The target is a helix-turn-helix transcriptional regulator from Actinomycetes: MSRLLAMIDEYRDAHGQPSDASIARAIGIAPQTLNSWRKRGMRKLPNQETLRELARFLKRSEADVLYAAGVDTGYIIETEADPAADAAEAG

The starting binder is a nanobody: QVQLQESGGGLVQAGGSLRLSCAASGNISSFDLMGWYRQAPGKEREFVAAIFNGGGTVYADSVKGRFTISRDNAKNTVYLQMNSLKPEDTAVYYCASLPPQYWGQGTQVTVSS

Modelled complex:
Amino acid sequence: MSRLLAMIDEYRDAHGQPSDASIARAIGIAPQTLNSWRKRGMRKLPNQETLRELARFLKRSEADVLYAAGVDTGYIIETEADPAADAAEAG
Amino acid sequence: QVQLQESGGGLVQAGGSLRLSCAASGNISSFDLMGWYRQAPGKEREFVAAIFNGGGTVYADSVKGRFTISRDNAKNTVYLQMNSLKPEDTAVYYCASLPPQYWGQGTQVTVSS
């Protein structure tokens, strides 16, 4: 599951389930873009303006939004070495 | 081909400061995002900070308020200013292009209590 989509869904749950189309409009992306994120996953990091508008809309810091999108797209790696290090240590 | 070289690591007492540099042999302005990771012995390599080419930054919670990332595209260099260092910050610090295509060799930071 996308971390960024989870943040969007948390917002929807807390604010009366606004539609994806209304959210896309509010953050300046095409509804098809948000639909693509849900259907096919996020393949590239959104540009800085989109990340800023998401942060403003979701009432989250730009850092939180960038981190979520970065992990979703592979731009930020949380745990690259630890599974291998843990396995070597355990084994 | 891009090579990244970290420098500025060393031994420092808790509460002290260090400034890491990441010099690139190629043009880093073509990378939208550059960043720092760290790995302590026996632990996961973890994200520390990243900076957009346009100047936006993000930090891991464990370093917010203490570390500052910056970049100087004219010098092909990314910096990490580390203040108020703690023993928990002891690790090898790696510079990377993001998405992670190019990595530096790492520079050791050791914070003694």
């Amino acid at each position: 599951m996308s971390r960024l989509l989870a943040m969007i869904d948390e917002y929807r749950d807390a604010h009366g389930q606004p539609s994806d189309a209304s959210i896309a409009r509010a953050i300046g992306i095409a509804p098809q873009t948000l639909n693509s994120w849900r259907k096919r996953g996020m393949r590239k990091l959104p540009n800085q303006e989109t990340l800023r508008e998401l942060a403003r809309f979701l009432k989250r810091s730009e850092a939180d939004v960038l981190y979520a999108a970065g992990v979703d797209t592979g731009y930020i790696i949380e745990t690259e070495a630890d599974p291998a290090a843990d396995a070597a240590e355990a084994g | 081909q891009v090579q990244l070289q970290e420098s500025g690591g060393g031994l420092v007492q808790a509460g002290g400061s260090l400034r890491l540099s990441c010099a690139a042999s190629g043009n880093i302005s073509s990378f939208d995002l550059m960043g720092w990771y760290r790995q302590a012995p026996g632990k996961e390599r973890e994200f520390v900070a990243a900076i957009f080419n346009g100047g936006g930054t993000v930090y891991a919670d464990s370093v917010k308020g203490r570390f500052t990332i910056s970049r100087d595209n004219a010098k092909n260099t990314v910096y990490l200013q580390m203040n108020s260092l703690k023993p928990e910050d002891t690790a090898v610090y790696y510079c990377a292009s993001l998405p992670p295509q190019y990595w530096g060799q790492g520079t050791q930071v050791t914070v003694s209590s």

The site combines a helical patch of the target, including Gln48, Leu51, Leu66 and Tyr67, with a loop running from Tyr75 through Ile76 and Ile77 to Thr79. The binder's CDR2 lies against the helices, CDR1 and CDR3 meet Tyr75, and the framework runs along the loop. Numbering is sequential along each chain and follows no antibody scheme. All structures here are computed, as is every verdict on whether binding rises or falls.

Where L33Y is made in CDR1, the binder's predicted affinity slips. Leu33 packs against the target's Tyr75, and with tyrosine in its place the complex has no reliable pose. The larger, more polar ring may not fit, but there are no new contacts to confirm that.

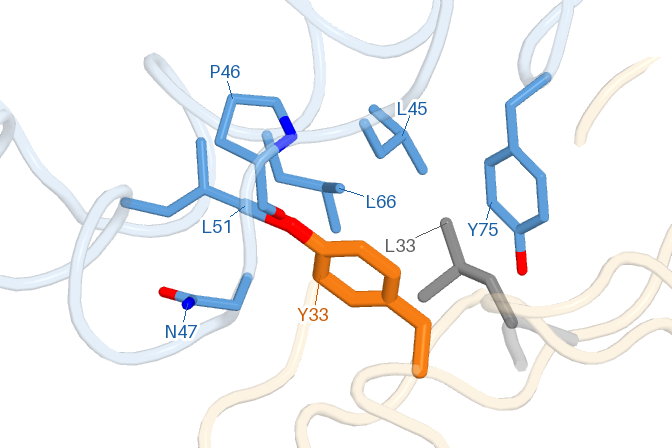
L33Y near the target's Leu45, Leu66 and Tyr75, with the old side chain in gray, the new one in orange and target residues in blue. Dashes in these pictures mark polar contacts in a single prediction; the discussion ignores those that don't recur across predictions.

Set F52H with P99I against the working design, still the starting sequence, and the predicted advantage goes to the working design. In CDR2, Phe52 covers the target's Leu45, Gln48, Leu51 and Leu66, while Pro99 in CDR3 rests on Tyr75. Histidine brings polarity to a mostly greasy patch and isoleucine frees the backbone, but the variant cannot be placed with confidence and the two effects cannot be separated.

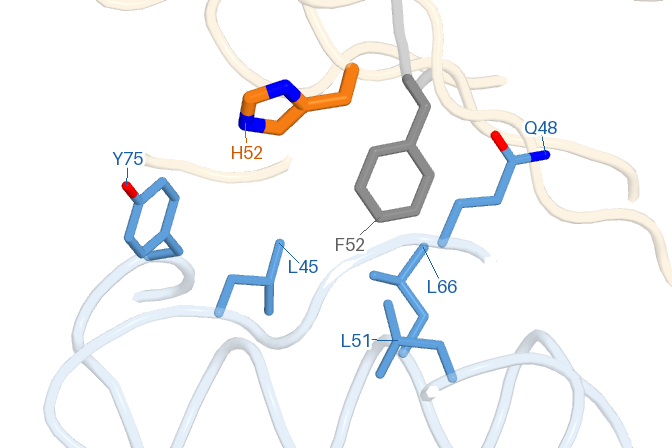
F52H beside the target's Leu45, Gln48, Leu51 and Leu66.

The effect of L33Y together with P100G is computed to be unfavorable for binding. The original residues pack on the target's Tyr75 and Ile77, respectively, and the variant finds no dependable pose. L33Y is already a loss alone, so this says little about glycine.

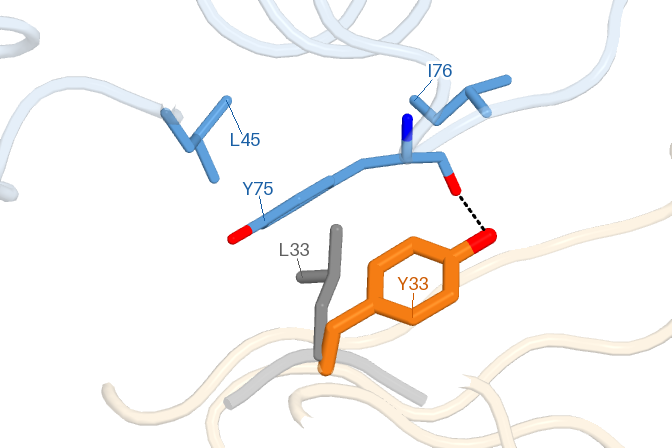
L33Y with the target's Leu45, Tyr75 and Ile76.

For the P100V variant, the predicted result is a loss relative to the working design. Pro100 lies against the target's Ile77, and valine leaves the docking uncertain. Since valine is similarly small and nonpolar, I suspect that what is missing is proline's restraint on the CDR3 backbone.

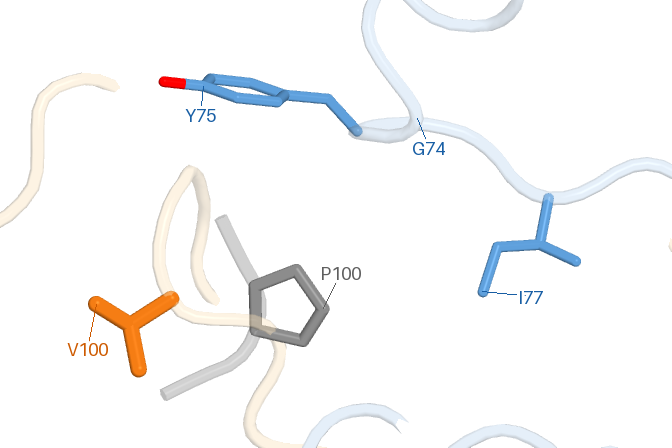
P100V near the target's Gly74, Tyr75 and Ile77.

P99L weakens modelled binding to the target. Pro99's contact with the target's Tyr75 gives way to an unresolved pose. Proline rings sit well against aromatic faces and also stiffen a loop, and leucine may be a poor substitute in either role.

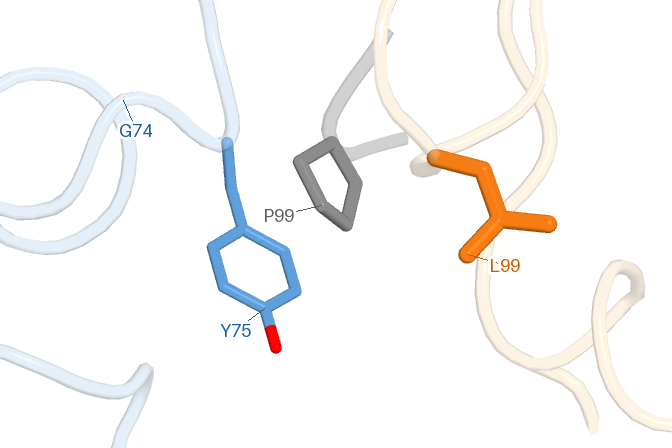
P99L, laid onto the earlier design's pose, beside the target's Gly74 and Tyr75.

Should F52L be made, recognition of the target is expected to improve. Leucine keeps the contacts with the target's Gln48 and Leu66 and gives up Leu45 and Leu51. Elsewhere, the binder's Asp32 now packs on and hydrogen-bonds to Tyr75, while Leu98 eases away from that ring. A smaller side chain may let the binder settle more comfortably on the helices. This becomes the working design.

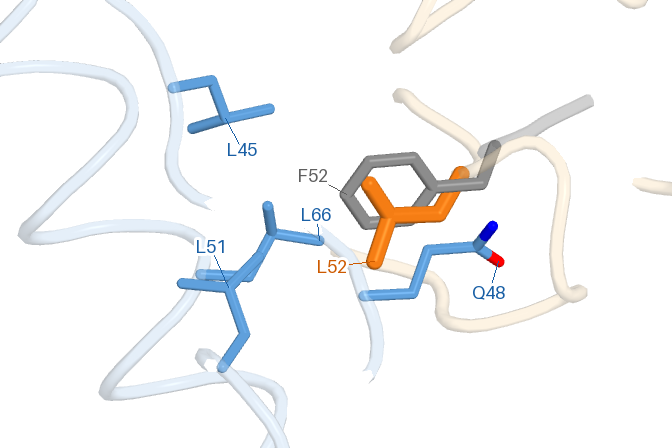
F52L among the target's Leu45, Gln48, Leu51 and Leu66.

With G54L in CDR2, predicted affinity drops. Gly54 only grazes the target's Gln48, and leucine merely brushes Gln48 and Arg52, while the binder's Asp32 loses its hold on Tyr75. The added side chain finds almost nothing to bury itself against, and it may strain a turn suited to glycine.

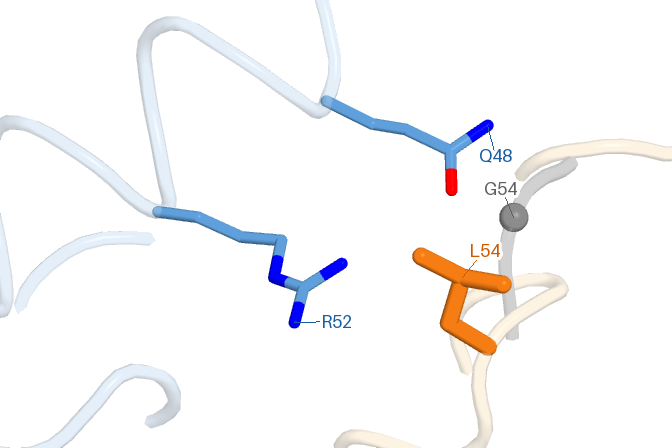
G54L near the target's Gln48 and Arg52.

Between V58T with L98V and the working design, the calculation favors the working design by a wide margin. Val58 in CDR2 packs on the target's Leu66 and Tyr67, whereas Leu98 in CDR3 hardly reaches Tyr75. Threonine would put a hydroxyl into a hydrophobic contact, but with two replacements and no trustworthy pose, the cause stays open.

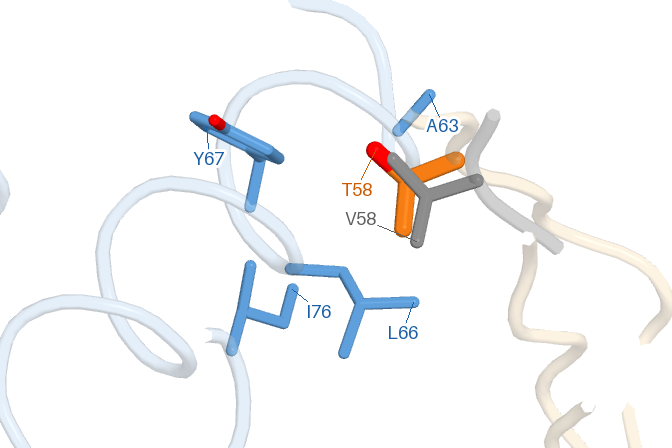
V58T beside the target's Ala63, Leu66, Tyr67 and Ile76.

G56V, also in CDR2, has a favorable predicted effect on binding. Glycine here scarcely meets the target's Leu66. Valine packs against Gln48, Glu62 and Leu66, and its backbone hydrogen-bonds to Gln48. It seems to fill vacant space on the helical patch, enough to outweigh the loss of the binder's Asp32 contacts with Tyr75. Val56 joins Leu52 in the working design.

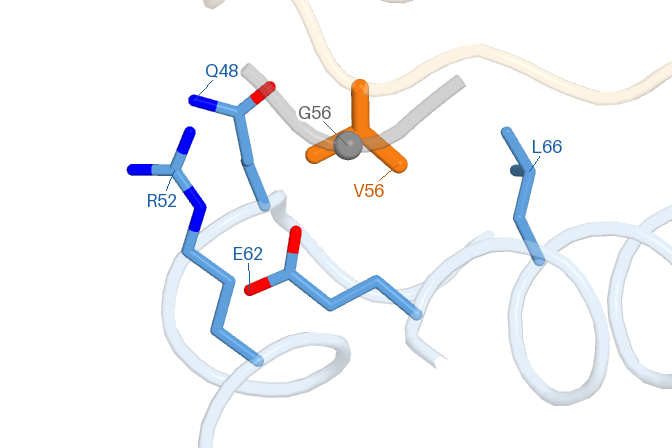
G56V with the target's Gln48, Arg52, Glu62 and Leu66.

When L52F and P100F are examined together, the result is a large computed loss. Leu52 packs on the target's Gln48 and Leu66, and Pro100 on Ile77, but the double phenylalanine variant has no credible pose. Undoing a helpful replacement and removing a proline could each contribute.

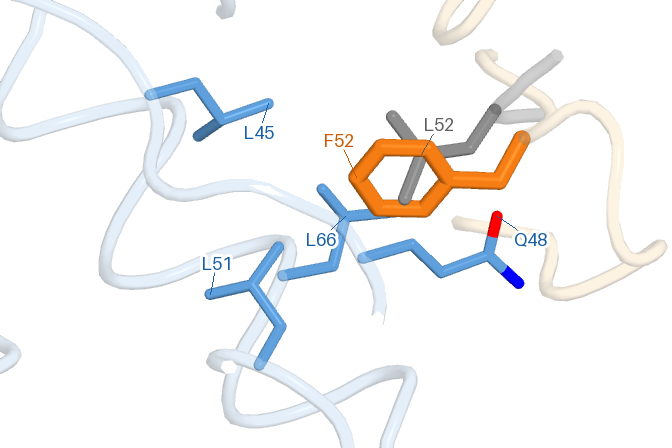
L52F among the target's Leu45, Gln48, Leu51 and Leu66.

G54Y with P99L greatly weakens predicted binding. Gly54 by now makes a backbone hydrogen bond to the target's Gln48; tyrosine instead packs on that residue and bonds to its backbone. Leu99 keeps Tyr75 and adds Leu45. The whole pose shifts, bringing the binder's Leu98 onto Tyr75 and taking Pro100 off Ile77. The new contacts apparently do not repay that displacement, though neither replacement can be blamed alone.

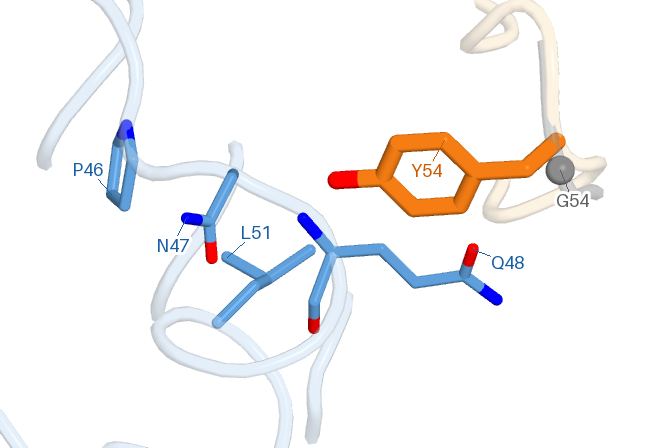
G54Y near the target's Pro46, Asn47, Gln48 and Leu51.

Should G54L be made now that Val56 is present, modelled recognition deteriorates. Leucine packs on the target's Gln48, but the backbone hydrogen bond that glycine made to it disappears. A loss in two backgrounds suggests that this position serves best through its main chain.

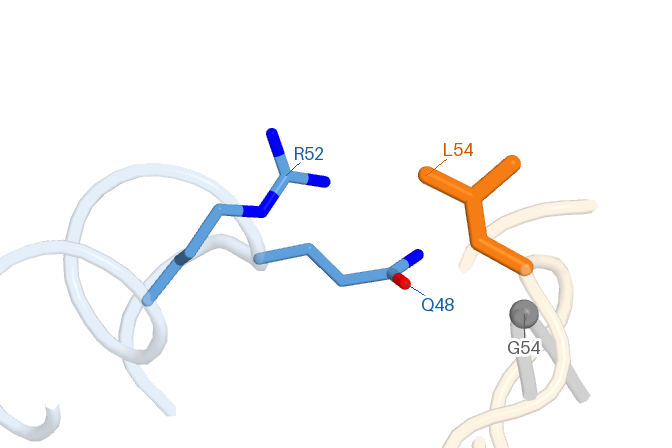
G54L beside the target's Gln48 and Arg52.

Where P99I is made by itself, predicted affinity falls sharply. The proline packs on the target's Tyr75, and isoleucine yields no convincing pose. As with leucine, hydrophobicity does not appear to be enough to stand in for the ring.

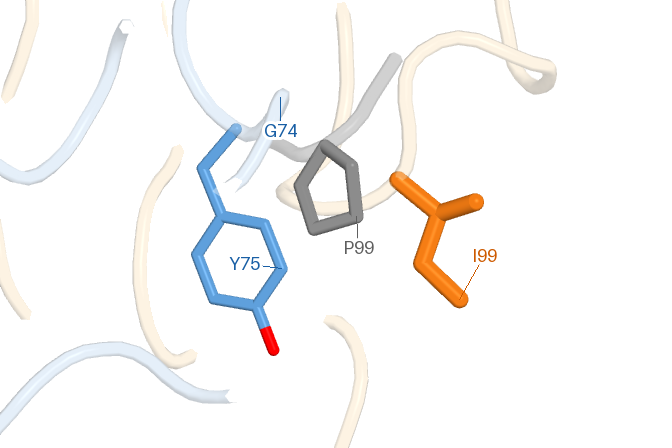
P99I near the target's Gly74 and Tyr75.

Comparing L98A plus Q101R with the working design, the predicted advantage lies heavily with the variant. In CDR3, Ala98 packs on the target's Tyr75, which leucine only skimmed. Gln101 had no steady contact, whereas arginine hydrogen-bonds to the backbone of Gly74 and Tyr75 and lies along Ile77. The binder's Asp32 regains Tyr75 and Leu33 gains Ile76, although Pro100 leaves Ile77.

Arginine suits such a loop, with a tip that donates hydrogen bonds to carbonyls and a stem that can cover a nonpolar neighbor. Alanine may allow a closer approach. The credit belongs to the pair, and both are carried forward.

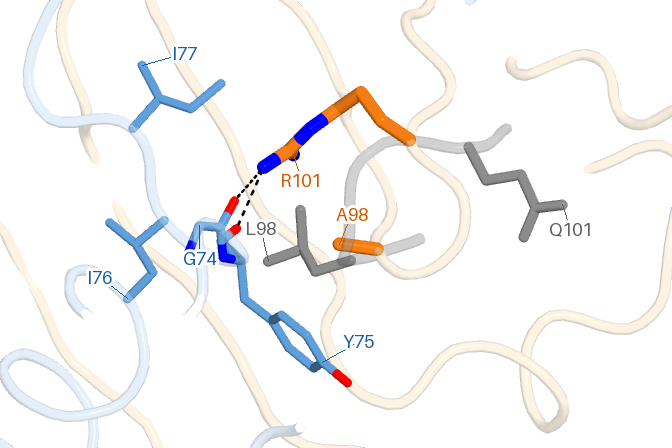
Q101R and L98A with the target's Gly74, Tyr75, Ile76 and Ile77.

The computed effect of L33I with V56L is favorable for binding. Ile33 keeps the target's Tyr75 and Ile76 but lets go of Leu66. Leu56 retains the backbone bond to Gln48 and the packing on Gln48, Glu62 and Leu66, dropping a contact that valine had with Arg52. The contacts do not explain the gain, which may come from a better fit of either side chain. Both enter the working design.

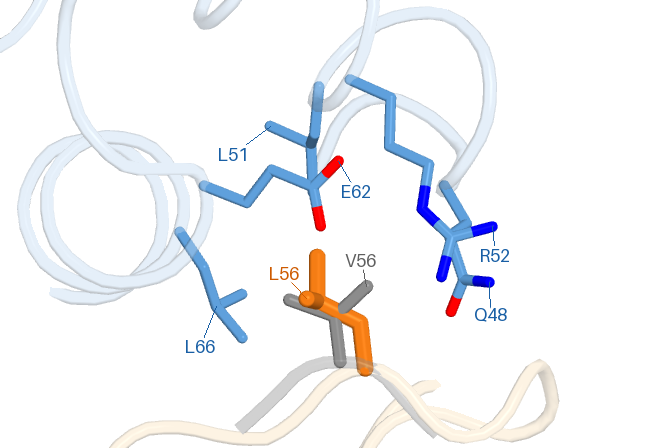
V56L among the target's Gln48, Leu51, Arg52, Glu62 and Leu66.

For L52W, the modelled result is a large loss relative to the working design. Tryptophan adds the target's Leu45, Asn47 and Leu51 to leucine's Gln48 and Leu66, and the binder's Ile33 picks up Leu45. However, the binder's Gly55 and Leu56 lose their backbone bonds to Gln48, and Trp103 comes off Ile77. The big ring probably props CDR2 out of position, consistent with leucine outperforming phenylalanine.

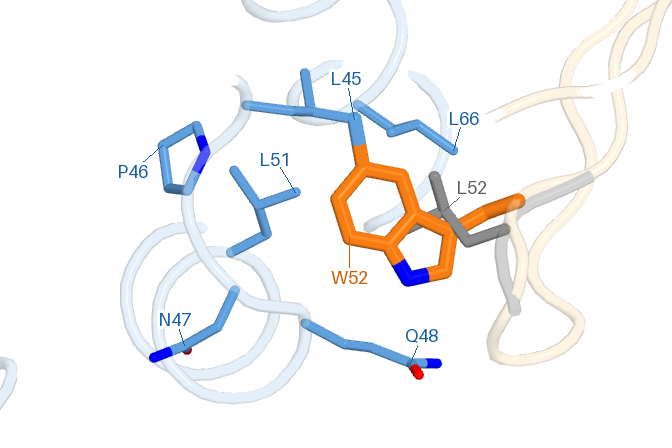
L52W with the target's Leu45, Asn47, Gln48, Leu51 and Leu66.

L56Y is predicted to weaken binding severely. Tyrosine still touches the target's Gln48 and Glu62 but misses Leu66, and the backbone bonds to Gln48 from binder positions 55 and 56 both go. The space that accepts valine or leucine seems too tight for this ring.

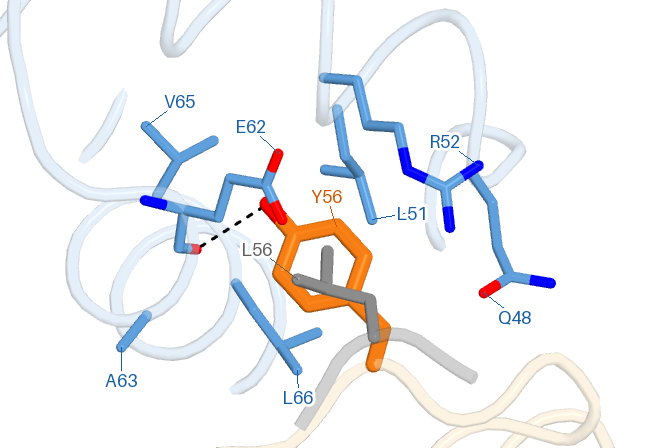
L56Y beside the target's Gln48, Glu62 and Leu66.

Should G55V and V58K be made together, recognition is expected to deteriorate greatly. Gly55 bonds through its backbone to the target's Gln48, while valine only brushes Gln48 and Arg52, and the neighboring bonds from the binder's Gly54 and Leu56 vanish too. Lys58 keeps Ala63 and Tyr67 and forms a salt bridge with Asp64, but gives up Leu66. The binder's Ala50 gains Ile76 and Leu52 gains Leu45. None of this seems to make up for the lost grip on Gln48, whichever replacement is responsible.

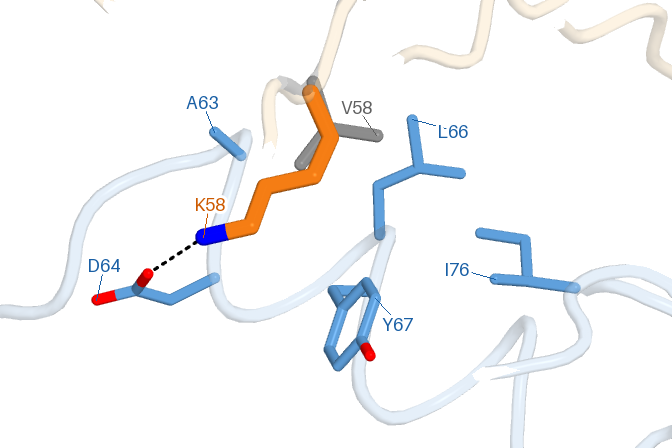
V58K near the target's Ala63, Asp64, Leu66 and Tyr67.

The best design overall carries L33I, F52L, G56L, L98A and Q101R, has a confidently modelled interface, and is predicted to bind far better than the start: QVQLQESGGGLVQAGGSLRLSCAASGNISSFDIMGWYRQAPGKEREFVAAILNGGLTVYADSVKGRFTISRDNAKNTVYLQMNSLKPEDTAVYYCASAPPRYWGQGTQVTVSS

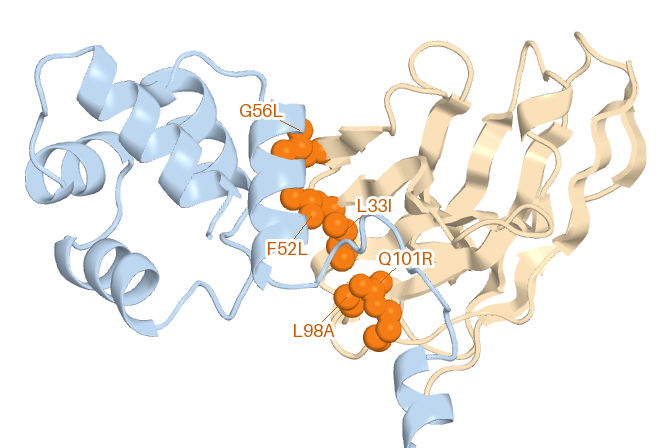
The whole final complex, with the target in pale blue, the binder in pale orange and side chains that differ from the start as orange spheres.

On the target's helices, the predictions favor modest aliphatic side chains around Leu66: leucine at binder position 52, valine or leucine at 56, and valine at 58. They favor keeping the binder's Gly54 and Gly55, whose backbones join that of Leu56 in hydrogen-bonding to the target's Gln48.

Around the target's Tyr75, they favor isoleucine or leucine at binder position 33, the two prolines at 99 and 100, and Ala98 paired with an Arg101 that reaches the loop's backbone. The framework, never varied here, holds the rest of that loop: the binder's Tyr37 and Trp103 meet Ile77, Phe47 meets Ile76 and Glu78, Glu44 bonds to Thr79, and Arg45 forms a salt bridge with Glu80.

The predictions argue against aromatic bulk at binder positions 33, 52 and 56, against replacing either proline, and against extra packing or a salt bridge that comes at the cost of the backbone hydrogen bonds to the target's Gln48.